# Reshaping a minibinder for yeast bis(5'-adenosyl)-triphosphatase

The target is bis(5'-adenosyl)-triphosphatase from Saccharomyces cerevisiae, an enzyme that cleaves dinucleoside polyphosphates.

Target sequence: MNKPIYFSKFLVTEQVFYKSKYTYALVNLKPIVPGHVLIVPLRTTVLNLSDLTMPESQDYFKTLQLIHRFIKWQYKADSINVAIQDGPEAGQSVPHLHTHIIPRYKINNVGDLIYDKLDHWDGNGTLTDWQGRRDEYLGVGGRQARKNNSTSATVDGDELSQGPNVLKPDSQRKVRALTEMKKEAEDLQARLEEFVSSDPGLTQWL

Starting minibinder, 71 residues: QPIDLQDIINKLKGMNRKEQRQYLRDLIKWLKEEGITMEDPTDEEMDEAFDGLEDPDEETEMLLMELVFQF

The predicted pose of the binder on its target:
Amino acid sequence: MNKPIYFSKFLVTEQVFYKSKYTYALVNLKPIVPGHVLIVPLRTTVLNLSDLTMPESQDYFKTLQLIHRFIKWQYKADSINVAIQDGPEAGQSVPHLHTHIIPRYKINNVGDLIYDKLDHWDGNGTLTDWQGRRDEYLGVGGRQARKNNSTSATVDGDELSQGPNVLKPDSQRKVRALTEMKKEAEDLQARLEEFVSSDPGLTQWL
Amino acid sequence: QPIDLQDIINKLKGMNRKEQRQYLRDLIKWLKEEGITMEDPTDEEMDEAFDGLEDPDEETEMLLMELVFQF
């Protein structure tokens, strides 16, 4: 039985795809882009970067190195944003230290808009074919969309991706189903094992 | 106490609509006191999530997560 893992007050065990001695990495409930993951210390009372002990700091950055390399490889990113909003005045909305890892691309680059999106965690659905495929995969919507799919979906194979997705007014971001996050975490866990196996030099970051 | 979605669902299923709204408001108030930045939902937003509680499905879970789980 896996020990429960918490992000502040929230149980996130099934979102976790990597865990070290003091740190974990998890998929996001409302990712800005595909591959937007978080790195978080296991000790929930760590609020700010400066709250980490020396052993925790060493492990945290070791985990950051591993996950940065992995996300760049997995999502074929040209670059990565690594960001900490260290405190509520800097935009920390959950009182538990967390580091954002966000893949970026030359194609469909949103420039500095990413920082506004980070403050609000709004997704931008205009990234490359990967974003489109992910949106289609996650496009099974609410009760209405499932109802429509079961009774009237007949066409060239992608009509169902056009169904309505109801977004809450305050958030342009879509909340993902728990099963979808669990599946993504399991896939990333398997891919991370493959990634580390492919390059013996990566074991130094474990 | 840590927040678990299934515990929230189980508690809400035993309540009438007025009690469900008050429970969620109290939970959100507590989360804000604990330092989480979040907005208050409208009654309509809460009711949409609560309408699925008799037979909870993925949509019910997603709607409740949107109201309570900000990350």

The site on the target combines loops carrying Y6 to V12, N28 to K30 and S93 to P95 with two partly helical stretches, G142 to K147 and K174 to M181. It mixes hydrophobic side chains with lysines and arginines. Below, residues belong to the binder unless marked as the target's.

All the structures and binding effects here are computed, and none has been measured.

## L31D, E34W and D57E

The starting design, our first running best, has no reliable placement on the target. This design changes L to D at position 31, E to W at position 34 and D to E at position 57. The combination is predicted to be damaging. It has no reliable placement either, so contacts cannot explain why.

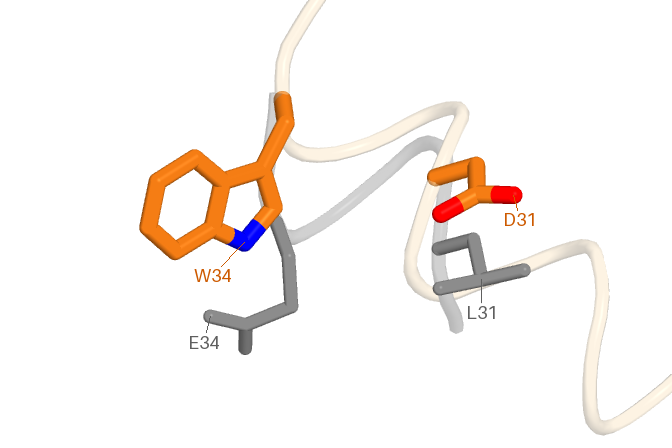
Positions 31 (L to D) and 34 (E to W) overlaid, old side chains gray and new orange; target residues, otherwise blue, are too distant to draw. Only one of the repeated predictions is pictured each time, with dashes for its possible hydrogen bonds; only those that persist from model to model count as bonds in the text.

## L5M and E48K

Again with no known contacts to start from, the changes are L to M at position 5 and E to K at position 48. They are predicted to be tolerated, without benefit, and are not kept. A pose does emerge, with M5 against target L178 and K48 making no consistent contact.

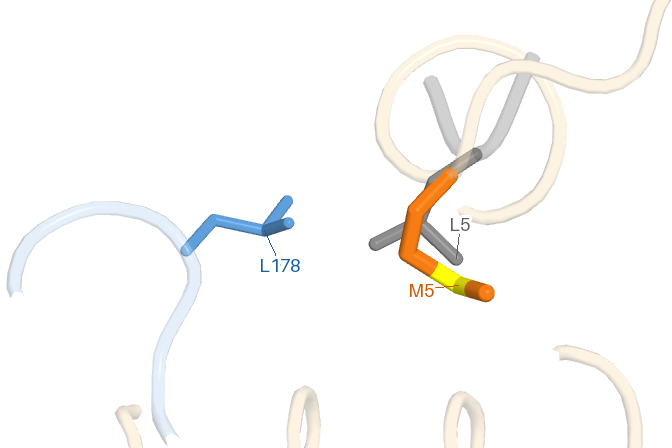
L to M at position 5, with target L178.

## M62Q and F69Y

The unplaced starting design now takes M to Q at position 62, in helix 4, and F to Y at position 69, in the loop beyond. The pair is predicted to stabilize the complex and becomes the running best. Q62 rests on target A177, and Y69 on target F10 and L29. Both add polar groups that may suit a partly exposed surface, but their contributions cannot be separated.

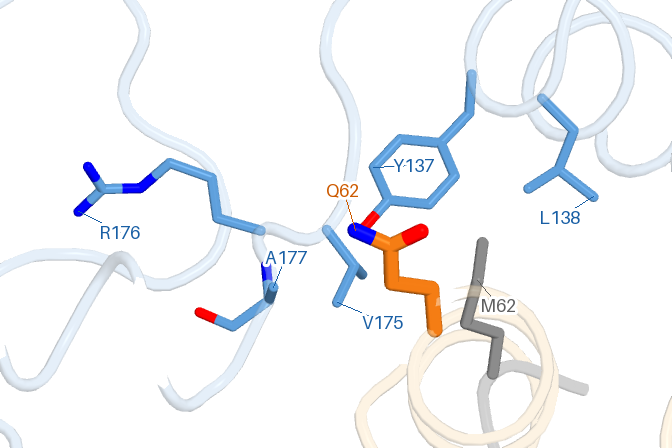
M to Q at position 62, with target V175, R176 and A177.

## W30M and E39L

W to M at position 30 replaces a helix 2 ring lying against target K9, while E to L at position 39 alters an unengaged loop residue. The predicted effect is neutral, and the running best stands. M30 leaves target K9, as does the E34 salt bridge, while L39 finds target L127, W130 and Q131. Gains and losses plausibly cancel.

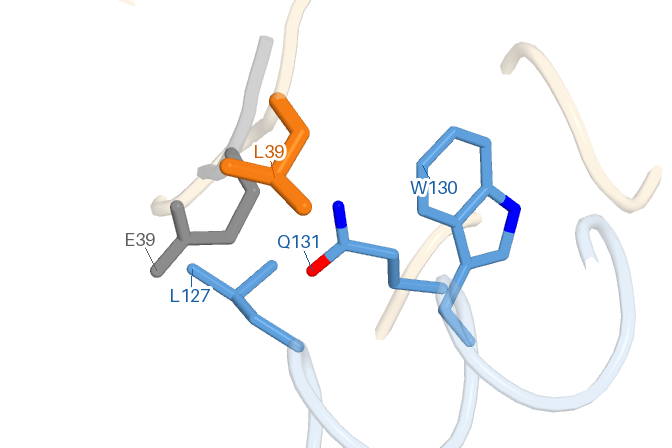
E to L at position 39, with target L127, W130 and Q131.

## P2I and I36M

Two loop residues change: P to I at position 2, against target Y6, and I to M at position 36, against target F10 and P95. This design is predicted to be strongly advantageous and is carried forward. The old contacts persist, M36 adds target V94, and F71 reaches target L29. Flexible methionine may fit better between the target's loops, and removing proline may free the N-terminal backbone.

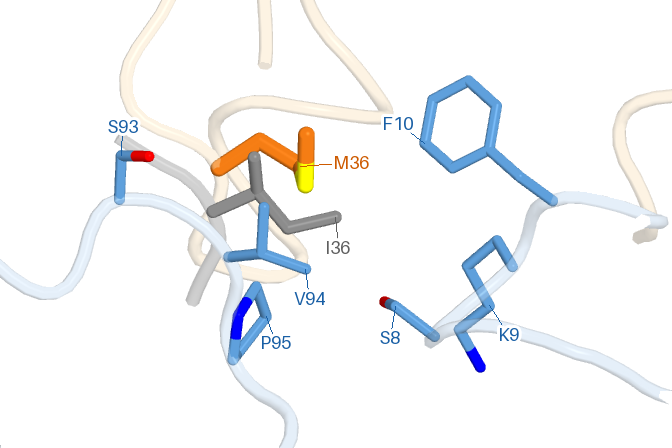
I to M at position 36, with target F10, V94 and P95.

## T37S and Q70P

Next come T to S at position 37, whose backbone hydrogen-bonds to that of target S93, and Q to P at position 70, a tail residue without a regular partner. They are predicted to stabilize the complex, and both are kept. S37 preserves the bond, P70 meets target F10 and V94, and M36 and Q62 add target K9 and R176, respectively. Proline may supply nonpolar surface while stiffening the tail.

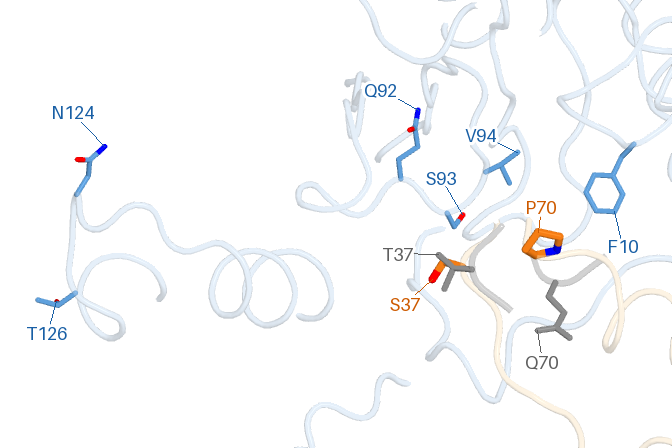
Positions 37 (T to S) and 70 (Q to P), with target F10, S93 and V94.

## Q62E and E66D

Helix 4 takes Q to E at position 62 and E to D at position 66. Both old residues hydrogen-bond to the target's V175 backbone; Q62 also touches target R176 and A177, and E66 pairs with target K30. The design is predicted to destabilize the complex and is dropped. The salt bridge survives, but both hydrogen bonds go and E62 only grazes target A177. Glutamate lacks glutamine's hydrogen-bond donor, which may contribute.

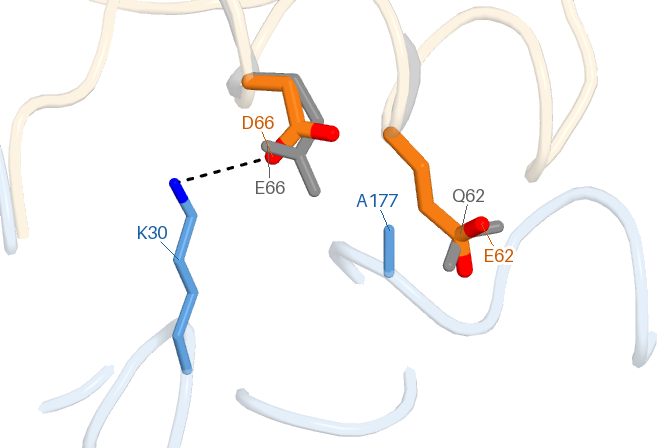
Positions 62 (Q to E) and 66 (E to D) overlaid, with target K30 and A177.

## M36A and V68L

M to A at position 36 trims a side chain touching target K9, F10, V94 and P95; V to L at position 68 enlarges one that skims target F10. The pair is predicted to be tolerated, leaving the running best in place. Both new residues make only marginal contact, but L31 gains target K9 and S37 bonds to target N124, perhaps compensating.

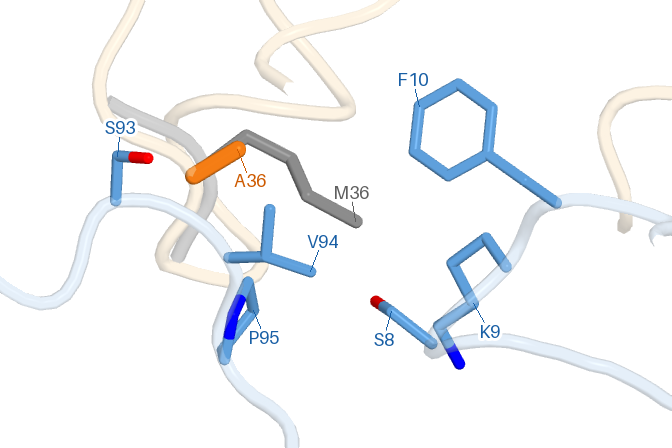
M to A at position 36, with target K9, F10, V94 and P95.

## E58Q and Y69E

Here the changes are E to Q at position 58, which touches target A177 and bonds to target T179, and Y to E at position 69, which covers target F10 and L29. They are predicted to be severely damaging, and no dependable pose remains. A carboxylate facing that hydrophobic patch is a likely cause.

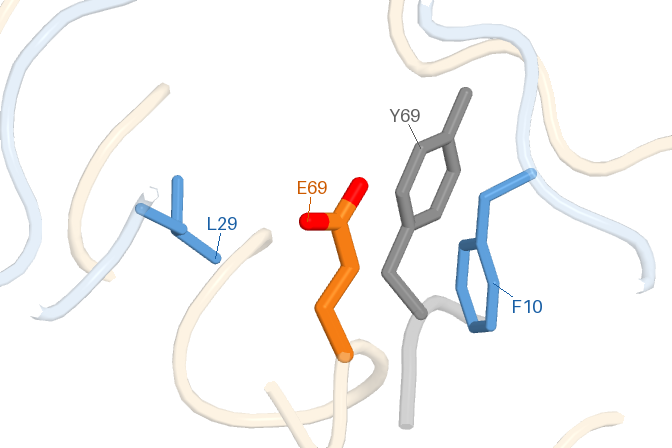
Y to E at position 69, with target F10 and L29.

## L5M and F71M

L to M at position 5, beside target L178, comes with F to M at position 71, whose ring sits among target F7, F10, L29 and V94. This is predicted to destabilize the complex greatly. M5 keeps its partner, but M71 moves to target D122 and G141. Since M5 appears in an earlier tolerated design, the lost ring is the likelier culprit.

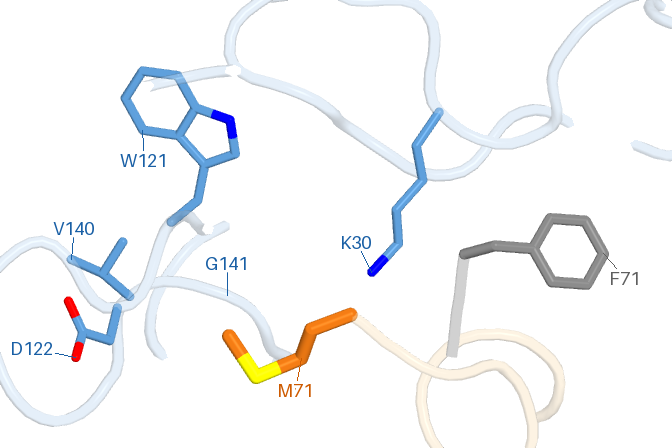
F to M at position 71, overlaid, with target W121, D122 and G141.

## I3M and E61V

This design makes I to M at position 3 and E to V at position 61. I3 lies on target K9 and F10 and pairs its backbone with target K9 and L11; E61 brushes target L178. The result is predicted to be damaging. M3 retains those contacts and V61 meets target A177, but D4 loses target L11 and E58 loses target A177 and T179. The cost may lie with these neighbors.

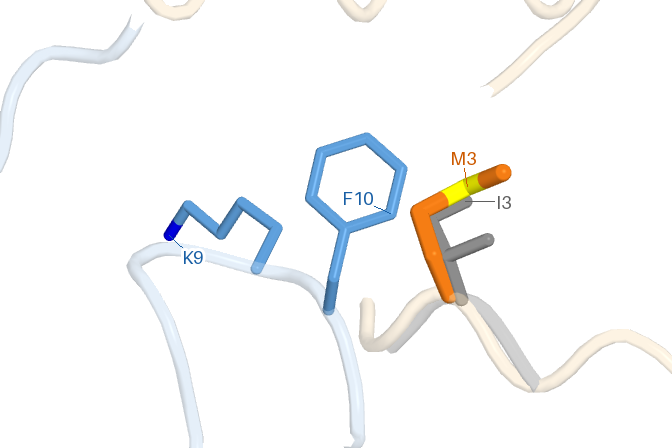
I to M at position 3, overlaid, with target K9 and F10.

## D55E, E58D and E66D

Three acids change length: D to E at position 55, and E to D at positions 58 and 66. D55 is unengaged, E58 contacts target A177 and T179, and E66 contacts target K30 and V175. Predicted to be slightly advantageous, this becomes the running best.

E55 stays free and D58 keeps only target A177. D66 touches target V175, makes a backbone hydrogen bond to target R143 and forms a salt bridge with target R146, while E39 gains target G142 and R143. Engaging this basic stretch probably helps, though D66 also appears in the unfavorable design with E62, so context seems to matter.

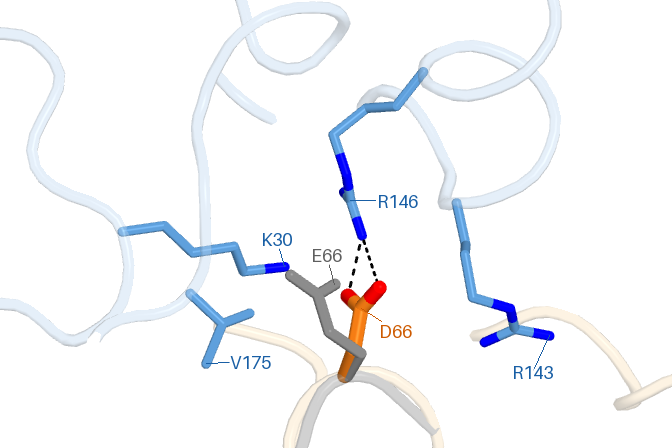
E to D at position 66, overlaid, with target K30, R143, R146 and V175.

## Q1D and D66W

Q to D at position 1 alters a residue grazing target K9, and D to W at position 66 replaces the acid beside target R143 and R146. The pair is predicted to be highly damaging. W66 lies against target K30, W130, R133 and V175, and E39 leaves target G142 and R143. The new packing apparently cannot replace the lost polar contacts.

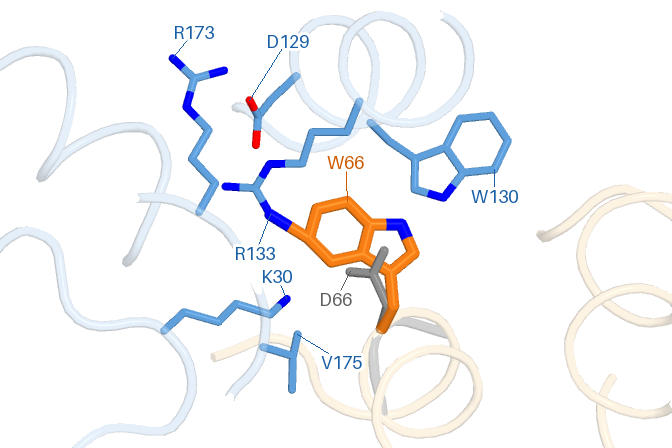
D to W at position 66, overlaid, with target K30, W130, R133 and V175.

## I2E, Q62N and D66F

The changes are I to E at position 2, on target Y6; Q to N at position 62, along target V175 to A177; and D to F at position 66, by target R143 and R146. They are predicted to destabilize the complex sharply. E2 keeps its partner, N62 gains hydrogen bonds, and F66 reaches target K30, L127 and W130. Leaving the basic stretch may outweigh these additions.

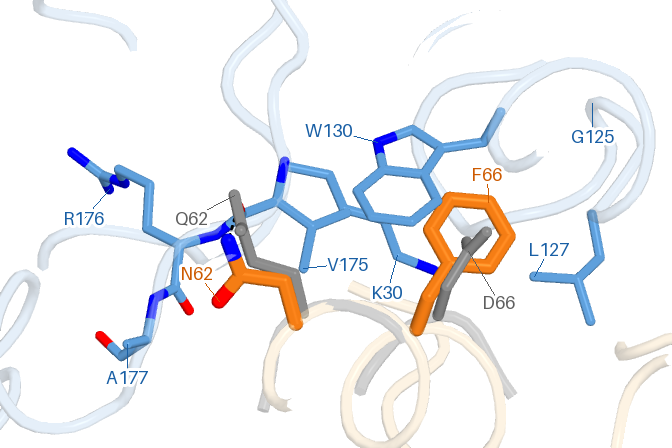
Positions 62 (Q to N) and 66 (D to F) overlaid, with target K30, W130 and V175.

## E34N, D66Y and Y69E

This design combines E to N at position 34, D to Y at position 66 and Y to E at position 69. The old acids pair with target K9 and R146, respectively, and Y69 covers target F10 and L29. It is predicted to be severely damaging. No convincing pose survives, plausibly because salt bridges and aromatic packing go together.

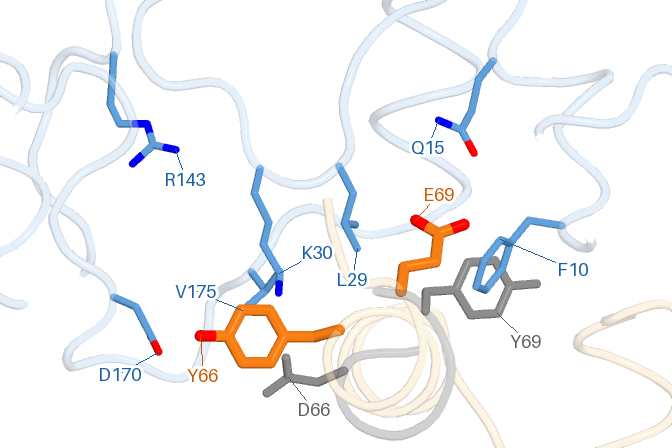
Positions 66 (D to Y) and 69 (Y to E), with target F10, L29 and R143.

## I2E and Y69L

I to E at position 2, beside target Y6, accompanies Y to L at position 69, beside target F10 and L29. These are predicted to destabilize the complex greatly, and the binder cannot be placed reliably. Hydrophobicity alone may be insufficient at position 69, although E2 could share the blame.

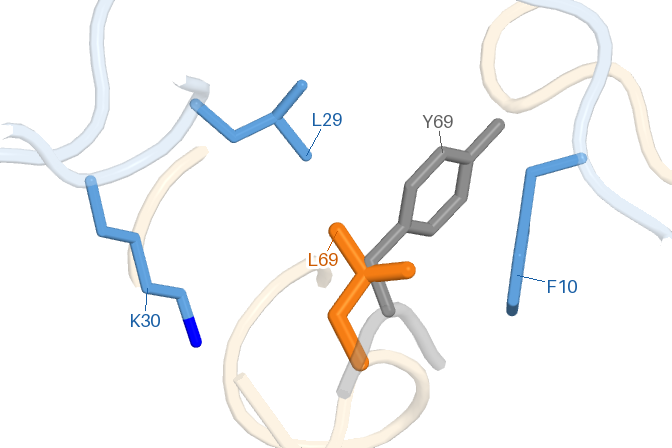
Y to L at position 69, with target F10, L29 and K30.

## D58R and M65L

Helix 4 takes D to R at position 58, on target A177, and M to L at position 65, among target L29, V175, L178 and M181. The design is predicted to be damaging. R58 gains a salt bridge with target E180, but L65 misses target M181 and E39 loses its bond to target R143. Branched leucine may lack methionine's reach.

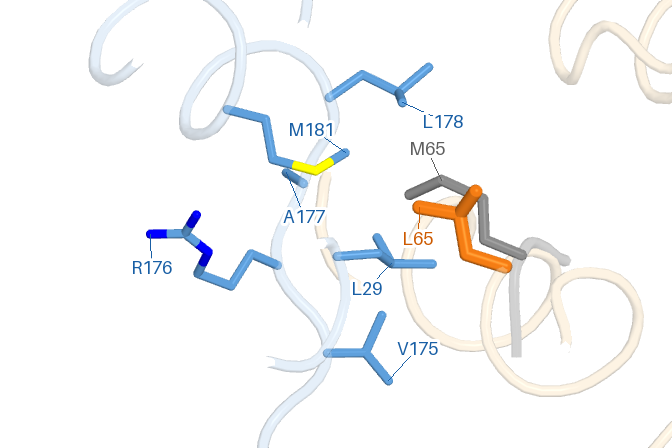
M to L at position 65, with target L29, V175, L178 and M181.

## M36A, D66Y and Y69E

M to A at position 36 joins D to Y at position 66 and Y to E at position 69. M36 and Y69 both touch target F10, while D66 pairs with target R146. The combination is predicted to be highly damaging and yields no trustworthy pose. With A36 tolerated earlier, suspicion falls mainly on the other two changes.

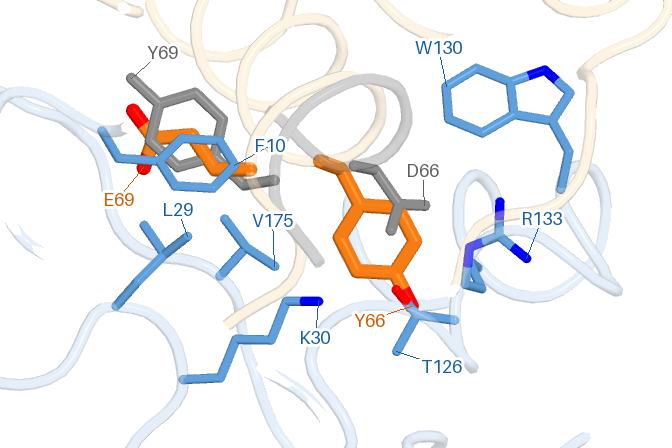
Positions 66 (D to Y) and 69 (Y to E) overlaid, with target F10, L29 and W130.

## I2P and D66E

I to P at position 2, on target Y6, and D to E at position 66, by target R143 and R146, restore two starting residues. They are predicted to destabilize the complex strongly. P2 still touches target Y6, but E66 turns to target L127, W130 and R134. E66 is present in earlier running bests, so proline's backbone restriction may explain much of the loss.

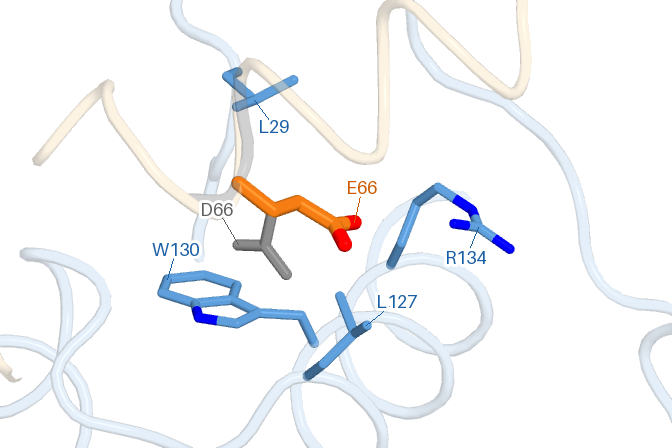
D to E at position 66, overlaid, with target L127, W130 and R134.

## The overall best and what the target wants

The best design is the one introducing E55, D58 and D66, which also inherits I2, M36, S37, Q62, Y69 and P70. It is predicted to form a far more stable complex than the start, with a confidently modelled interface.

Final sequence: QIIDLQDIINKLKGMNRKEQRQYLRDLIKWLKEEGMSMEDPTDEEMDEAFDGLEEPDDETEQLLMDLVYPF

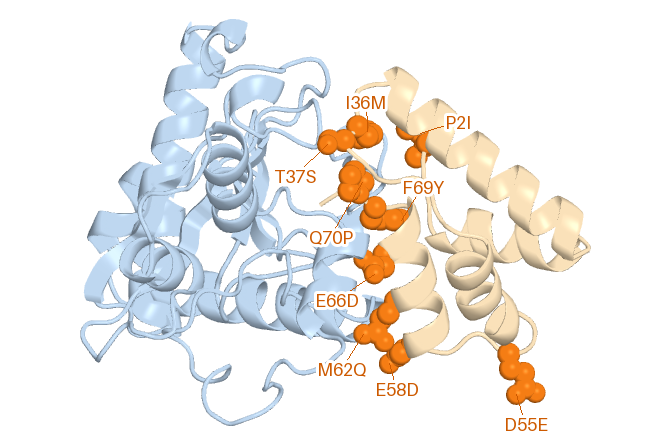
The whole final complex, target pale blue and binder pale orange, with side chains that differ from the start as orange spheres.

The predictions favor surrounding target F10 with nonpolar surface, from I3, L31, M36 and the tail of Y69, P70 and F71. Aromatic rings appear preferable at positions 69 and 71, and isoleucine at position 2, while position 36 can tolerate alanine. Backbone hydrogen bonds tie I3 to target K9 and L11, and S37 to target S93.

Along helix 4, they favor glutamine at position 62 for the target's V175 backbone, a long hydrophobic side chain at position 65, and an acid at position 66. In the final model, D66, E39 and E45 together engage the target's basic stretch from R143 to K147, and E34 pairs with target K9.

The predictions argue against glutamate at position 69, aromatics at position 66, and proline or glutamate at position 2. Every design changes several residues at once, so each of these preferences remains an inference.